Interviewer: This site on a bacterial lipoyl-binding domain-containing protein mixes greasy side chains with charged ones and exposed backbone. How does a nanobody cover the first while satisfying the rest?

The target is: MSAATISVRAPDGAFDDTDEGTEGLVDEWLVGEGDEVAADQEIASVMVVKTSFEIVAPVAGTVDRILVAKGATFGPEDDLVHIAPAA

The starting nanobody is: DVQLQESGGGLVQAGGSLRLSCAASGSSVDDYLMGWWRQAPGKEREFVARIFTPDDIALADSVKGRFTISIDSAENTLALQMNRLKPEDTAVYYCFAWRDRAYWGQGTQVTVSS

Co-folded model of the target and the binder:
Amino acid sequence: MSAATISVRAPDGAFDDTDEGTEGLVDEWLVGEGDEVAADQEIASVMVVKTSFEIVAPVAGTVDRILVAKGATFGPEDDLVHIAPAA
Amino acid sequence: DVQLQESGGGLVQAGGSLRLSCAASGSSVDDYLMGWWRQAPGKEREFVARIFTPDDIALADSVKGRFTISIDSAENTLALQMNRLKPEDTAVYYCFAWRDRAYWGQGTQVTVSS
Repeated sequence: MSAATISVRAPDGAFDDTDEGTEGLVDEWLVGEGDEVAADQEIASVMVVKTSFEIVAPVAGTVDRILVAKGATFGPEDDLVHIAPAA
Repeated sequence: DVQLQESGGGLVQAGGSLRLSCAASGSSVDDYLMGWWRQAPGKEREFVARIFTPDDIALADSVKGRFTISIDSAENTLALQMNRLKPEDTAVYYCFAWRDRAYWGQGTQVTVSS
């Protein structure tokens, strides 16, 4: 927790060609806070203007905190989840 | 833009059923991810169900097997059939539409007495 965590956001380009003020929506979380994850493991699915994107863990570690719940919306600069990298 | 108006809330005994309806105007429901959220007193609004297509439906774990979500494209409405209601289902239920941003109804109260 006090160690550095990694912020995970929507993939680069997810909001390309969208109008200002466009928000994404988290469709599903495949993991919960406290779960261990592997690098490149799919951890969520999100949508931006009817396009679905897979969110993957960038490193192995533990899910520290989910910041945008299932069904909630987010902007292009919002963190979706914080991951504490494996020690 | 879409405008949403919920109806069908009320008081019901535990074990009973209610059917909520959400009338949409200004746009077709077929253009949106449609859904229901609920908020109990003193709690944050929580996800209940959403429908993207008839074959792409998601429900919260707490309501699976009890609630059914559907769209009537001809009437431009969204429905939530709630069966085997429990006191913990007591909340204001909000209709929700999303395409590029969220649109919300005013909410309808559901109260489940023990």

Designer: That is the question for each mutation, which is compared with the reference, the best design so far. Every structure and effect on binding here comes from a computer model, not a measurement. Residues are numbered sequentially along each chain, without antibody numbering.

Interviewer: The first trial changes aspartate 100 to asparagine and arginine 101 to glutamine in the binder's CDR3 loop. Asp100 hydrogen-bonds backbone to backbone with target Glu23, while Arg101 grazes target Gly21 and Glu23. Does this weaken predicted binding?

Designer: Yes, greatly. The model cannot place the binder reliably. Two charges disappear together, so neither can be singled out.

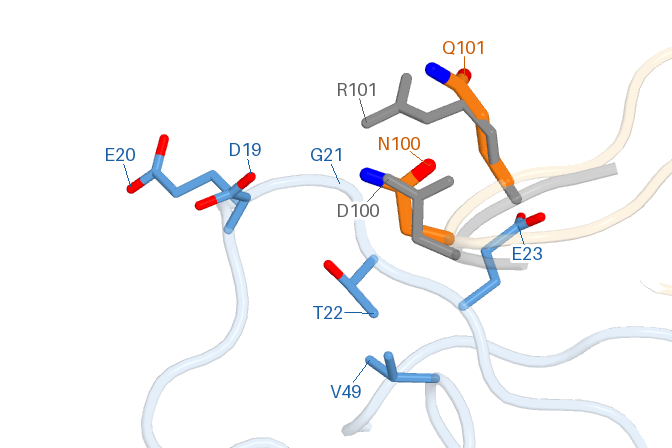
Aspartate 100 to asparagine and arginine 101 to glutamine near target Gly21 and Glu23, with old side chains gray, new ones orange and target residues blue. Dashes in these pictures mark polar contacts in a single prediction; some don't hold up in repeat predictions, and the text doesn't count them.

Interviewer: Phe96, in CDR3, rests against target Leu25. Would you keep or drop phenylalanine 96 to leucine?

Designer: Drop it; predicted binding suffers, and no dependable complex emerges. Leucine may be too small to replace the ring.

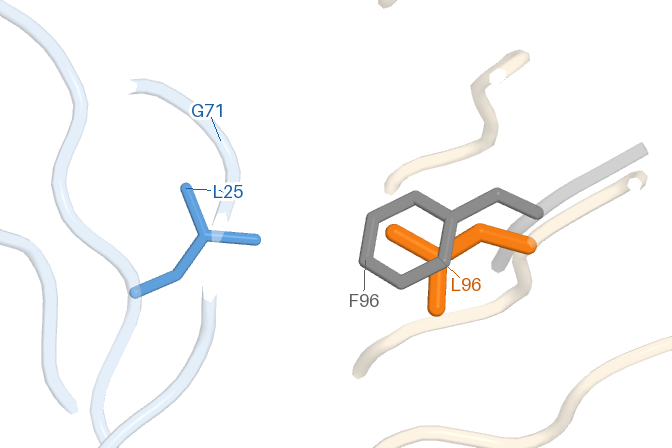
Phenylalanine 96 to leucine, with target Leu25 and Gly71.

Interviewer: Trp98, in CDR3, hydrogen-bonds to the target's Glu23 backbone and covers Gly24, Leu25, Met47 and Val48. Does tryptophan 98 to tyrosine improve or worsen binding?

Designer: It improves predicted binding and becomes the reference. Tyr98 hydrogen-bonds to the target backbone at Glu23, Met47 and Val49, while still covering Gly24, Leu25 and Met47. A slimmer ring with a hydroxyl probably suits this partly polar spot.

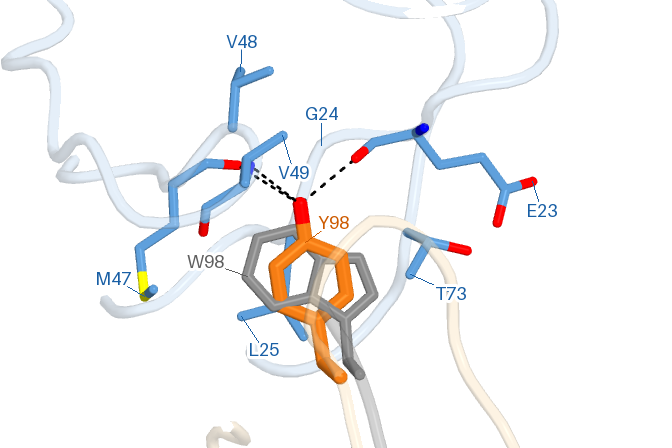
Tryptophan 98 to tyrosine, with target Glu23, Leu25, Met47 and Val49.

Interviewer: Asp31 in CDR1 brushes target Lys50, and Phe52 in CDR2 lies against target Met47. Is aspartate 31 to phenylalanine with phenylalanine 52 to arginine a predicted improvement?

Designer: Yes, a large one, and both join the reference. Arg52 keeps the Met47 contact and hydrogen-bonds to target Ser52. Phe31 makes no lasting contact, but binder Tyr32 now meets target Val49 and Lys50, and binder Leu33 reaches target Leu25, although Tyr98 loses its Met47 hydrogen bond. Either mutation could drive the gain.

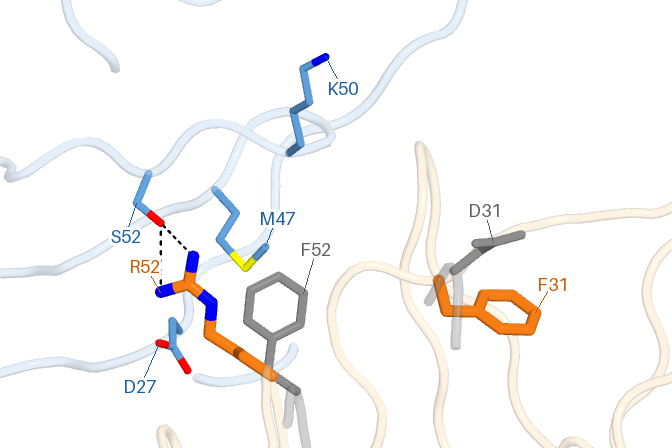
Aspartate 31 to phenylalanine and phenylalanine 52 to arginine, with target Met47, Lys50 and Ser52.

Interviewer: Phe96 still sits against target Leu25. Weaker or stronger with phenylalanine 96 to valine?

Designer: Weaker, by prediction. Valine seems too short to reach the target, and a new salt bridge from binder Arg52 to target Asp27 does not compensate.

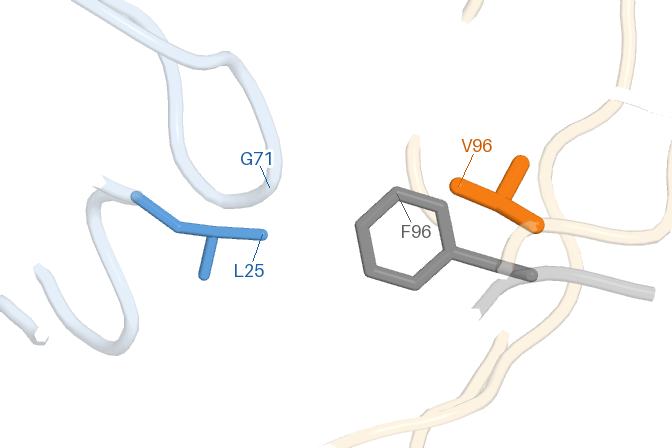
Phenylalanine 96 to valine, with target Leu25 and Gly71.

Interviewer: Leu33, in CDR1, touches target Leu25 and Met47. Does leucine 33 to tryptophan weaken binding?

Designer: No, predicted binding looks unaffected, so leucine stays. Trp33 adds contact with target Gly71 and a hydrogen bond to Asp27, but binder Tyr98 loses target Met47. The gains and loss may cancel.

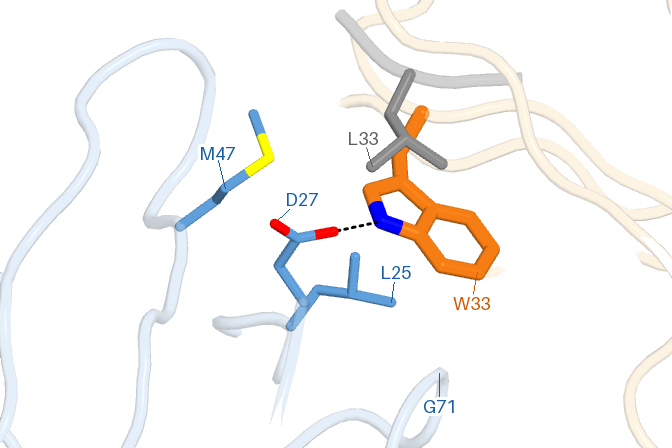
Leucine 33 to tryptophan, with target Leu25, Asp27, Met47 and Gly71.

Interviewer: Arg50 in CDR2 forms a salt bridge with target Asp27, and Ala102 in CDR3 skims target Glu23 and Thr73. Keep or drop arginine 50 to serine with alanine 102 to tyrosine?

Designer: Drop them; predicted binding suffers badly, with no trustworthy placement. The lost charge pair or the added bulk could be responsible.

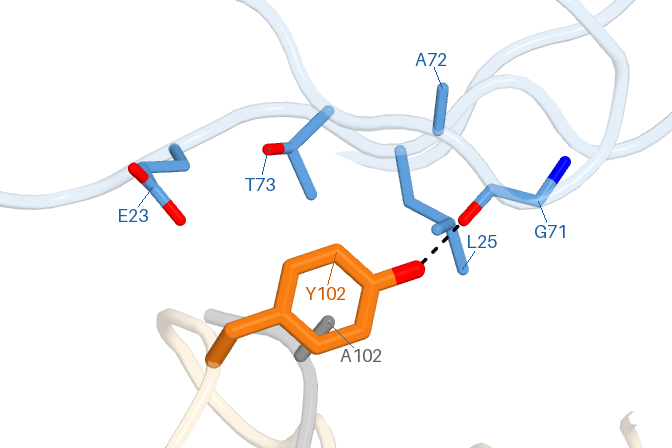
Alanine 102 to tyrosine, with target Glu23 and Thr73.

Interviewer: Tyr98 hydrogen-bonds to the target backbone at Glu23 and Val49, and Asp100 at Glu23. Does tyrosine 98 to phenylalanine with aspartate 100 to serine help or hurt?

Designer: It hurts predicted binding severely. Ser100 preserves its backbone bond, while Phe98 keeps much of the packing but neither hydrogen bond. I suspect the missing hydroxyl, though this trial does not isolate it.

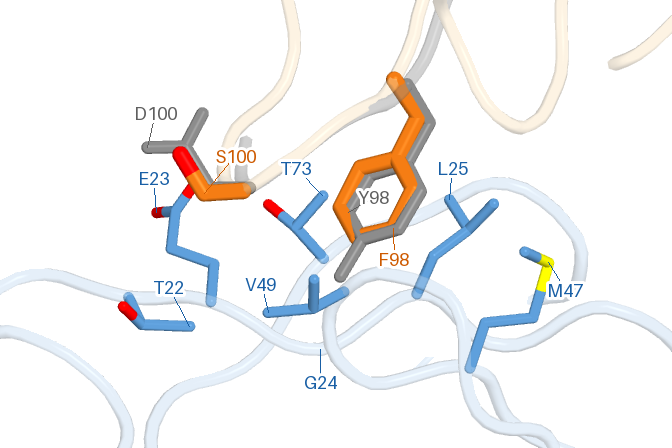
Tyrosine 98 to phenylalanine and aspartate 100 to serine, with target Glu23, Leu25 and Val49.

Interviewer: Arg50 pairs with target Asp27, and Phe96 with target Leu25. Is arginine 50 to lysine with phenylalanine 96 to leucine a predicted improvement?

Designer: No, a big step backward. The lysine bridges target Asp27 and Glu28 but approaches the like charge of target Lys70. Leu96 hardly reaches target Leu25, and binder Leu33 loses it. Leucine 96 already fared worse alone, so thinner packing plausibly contributes.

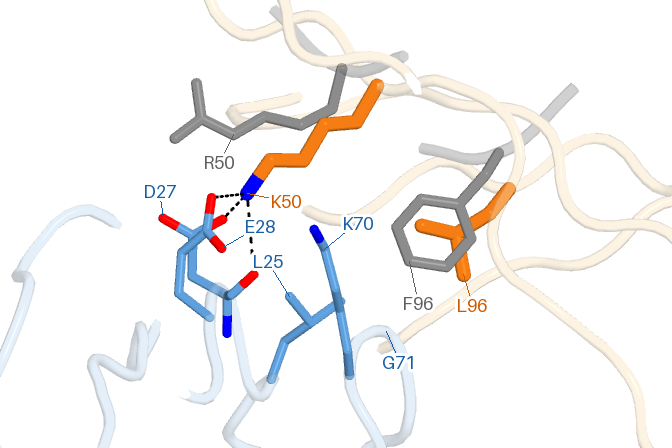
Arginine 50 to lysine and phenylalanine 96 to leucine, with target Leu25, Asp27, Glu28 and Lys70.

Interviewer: Arg52 contacts target Met47 and Ser52, and Asp100 holds target Glu23's backbone. Weaker or stronger with arginine 52 to methionine and aspartate 100 to histidine?

Designer: Neither, the model says, so the reference stands. Met52 lies against target Met47 and Asp27, suggesting the Ser52 hydrogen bond is dispensable. His100 retains the backbone bond, which needs no particular side chain.

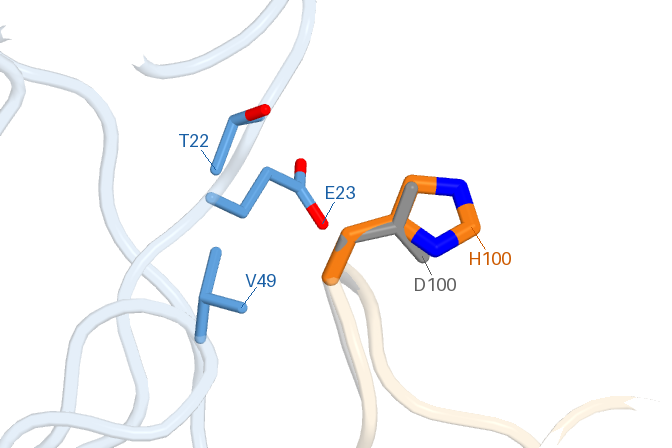
Aspartate 100 to histidine, with target Thr22, Glu23 and Val49.

Interviewer: Take Arg50, bridging target Asp27, and Asp100, bonded to target Glu23. Does arginine 50 to histidine with aspartate 100 to glutamate weaken binding?

Designer: No, predicted binding holds about level, and neither is adopted. Glu100 keeps the backbone bond. His50 gives up the salt bridge, but binder Arg52 takes over Asp27, which may cushion the loss.

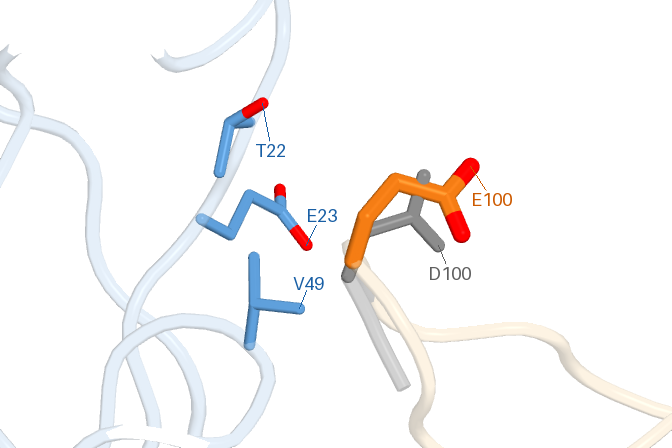
Aspartate 100 to glutamate, with target Thr22, Glu23 and Val49.

Interviewer: Tyr32, in CDR1, leans on target Val49 and Lys50. Keep or drop tyrosine 32 to tryptophan?

Designer: Either way; predicted binding doesn't shift, so tyrosine remains. Trp32 touches the same pair, and apparently either ring serves.

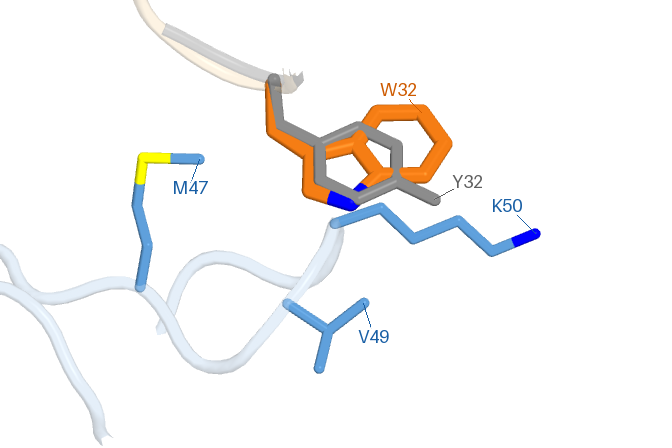
Tyrosine 32 to tryptophan, with target Val49 and Lys50.

Interviewer: Arg50 bridges target Asp27, and Arg101 lies just within reach of target Gly21 and Glu23. Does arginine 50 to asparagine with arginine 101 to asparagine improve or worsen binding?

Designer: It sharply worsens the prediction, leaving no credible complex. Removing two positive charges opposite acidic residues may be the cause.

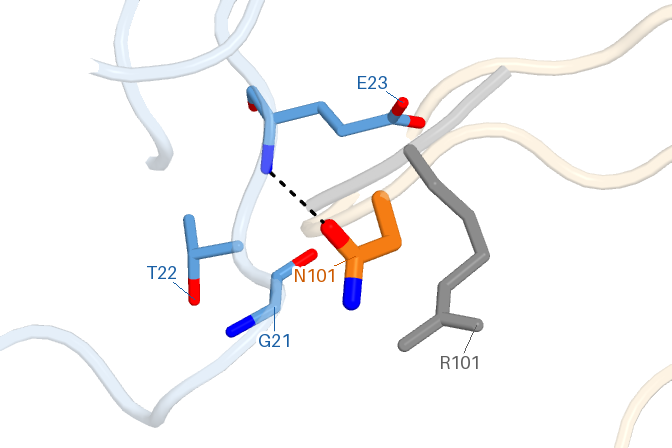
Arginine 101 to asparagine, with target Gly21, Thr22 and Glu23.

Interviewer: Tyr98 bonds to the target's Glu23 and Val49 backbone. Is reverting tyrosine 98 to tryptophan a predicted improvement?

Designer: No, a large step backward, and the binder's placement becomes uncertain. Tryptophan docked in the starting design, so the interface may since have settled around tyrosine.

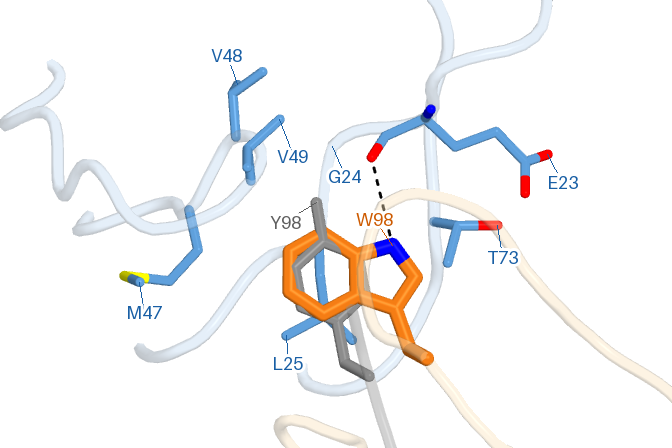
Tyrosine 98 to tryptophan, with target Glu23, Met47 and Val49.

Interviewer: Tyr32 covers target Val49 and Lys50, while Tyr98 bonds to the target backbone. Weaker or stronger with tyrosine 32 to aspartate and tyrosine 98 to phenylalanine?

Designer: Much weaker, as modelled. Asp32 gains a salt bridge to target Lys50 but leaves Val49, and Phe98 again lacks both hydrogen bonds. That repeats the suspicion about the hydroxyl without proving it.

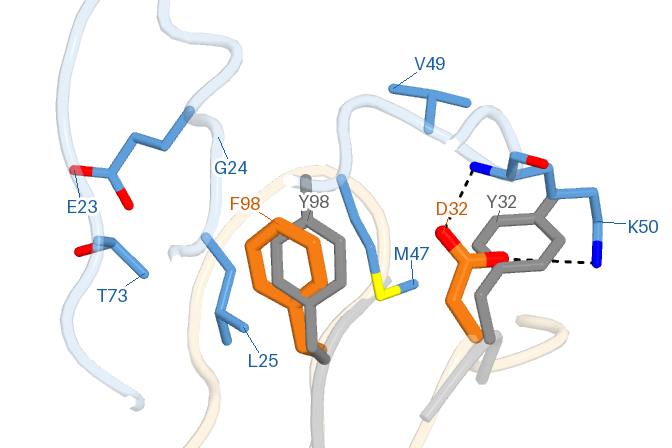
Tyrosine 32 to aspartate and tyrosine 98 to phenylalanine, with target Glu23, Val49 and Lys50.

Interviewer: Asp55, in CDR2, has no consistent contact with the target. Does aspartate 55 to glycine weaken binding?

Designer: No, predicted binding looks unchanged, and the reference stays. Glycine is likewise out of contact, which probably explains it.

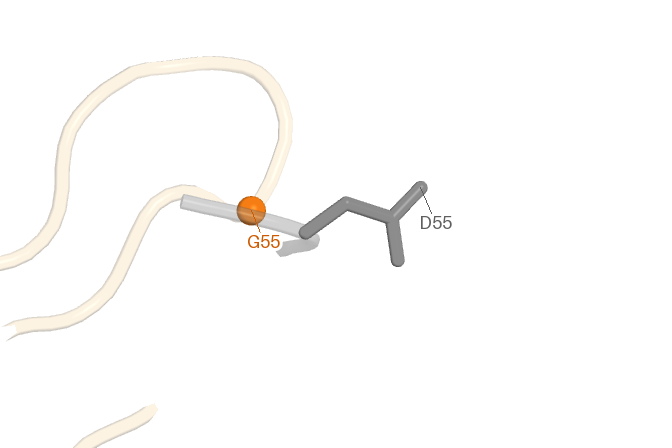
Aspartate 55 to glycine, with no target residue close enough to draw.

Interviewer: Phe96 meets target Leu25, and Arg101 brushes target Gly21 and Glu23. Keep or drop phenylalanine 96 to isoleucine with arginine 101 to methionine?

Designer: Drop them; predicted binding falls steeply. Met101 settles against target Glu23 without a charge to offer, and Ile96 loses hold of the target. Both could contribute.

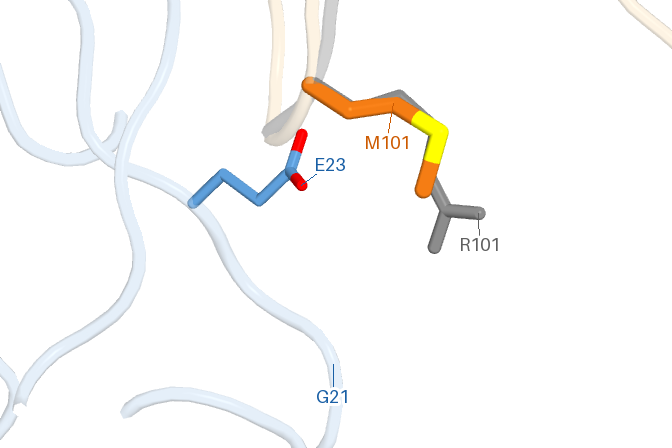
Arginine 101 to methionine, with target Gly21 and Glu23.

Interviewer: Tyr98 spans target Glu23 to Val49, and neighbouring Arg99 skims Val49. Does tyrosine 98 to glycine with arginine 99 to proline help or hurt?

Designer: It hurts predicted binding greatly, and no reliable arrangement appears. Glycine removes the ring and hydroxyl, and proline may distort the loop.

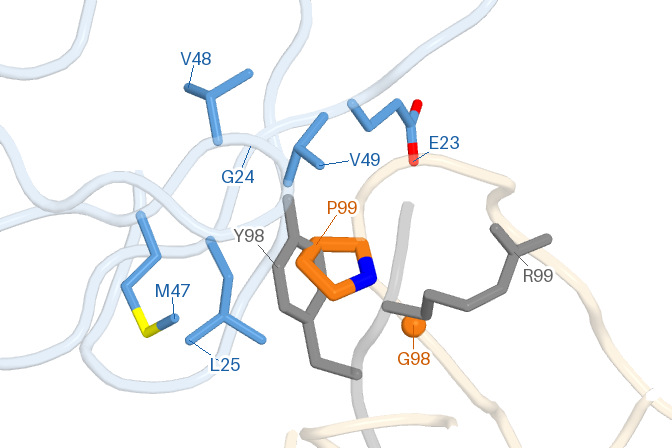
Tyrosine 98 to glycine and arginine 99 to proline, with target Glu23, Leu25, Met47 and Val49.

Interviewer: Which design is best overall?

Designer: The one carrying tryptophan 98 to tyrosine, aspartate 31 to phenylalanine and phenylalanine 52 to arginine. It is predicted to bind far better than the start, with moderate confidence in its interface.

Its sequence is: DVQLQESGGGLVQAGGSLRLSCAASGSSVDFYLMGWWRQAPGKEREFVARIRTPDDIALADSVKGRFTISIDSAENTLALQMNRLKPEDTAVYYCFAYRDRAYWGQGTQVTVSS

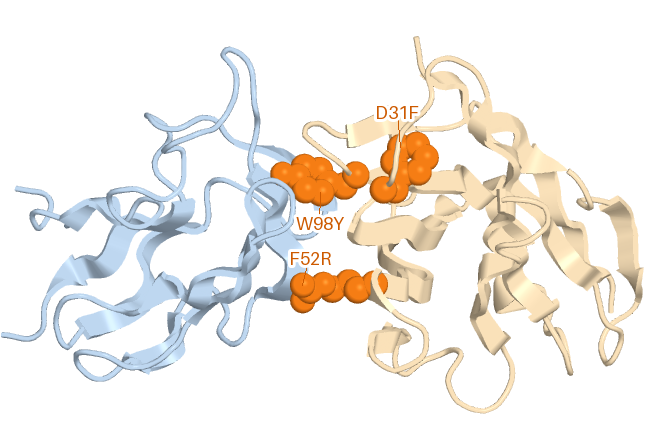
The whole final complex, with the target pale blue, the binder pale orange and the changed side chains as orange spheres.

Interviewer: What does this target want from a binder?

Designer: The predictions favor covering target Leu25, Met47 and Val49 while satisfying nearby backbone. On the binder, that means tyrosine at 98, phenylalanine at 96, leucine or tryptophan at 33, and an aromatic ring at 32. Framework Trp37 and Phe47 also touch target Gly71 and Lys70, but are untested.

They also favor an arginine, at 50 or 52, within reach of target Asp27. Position 100 works through its backbone and accepts several side chains. Avoid smaller aliphatic residues at 96 and substitutes for Tyr98. Be wary of replacing Arg101 too, since every variant lacking it fares far worse in the model, though always alongside another mutation.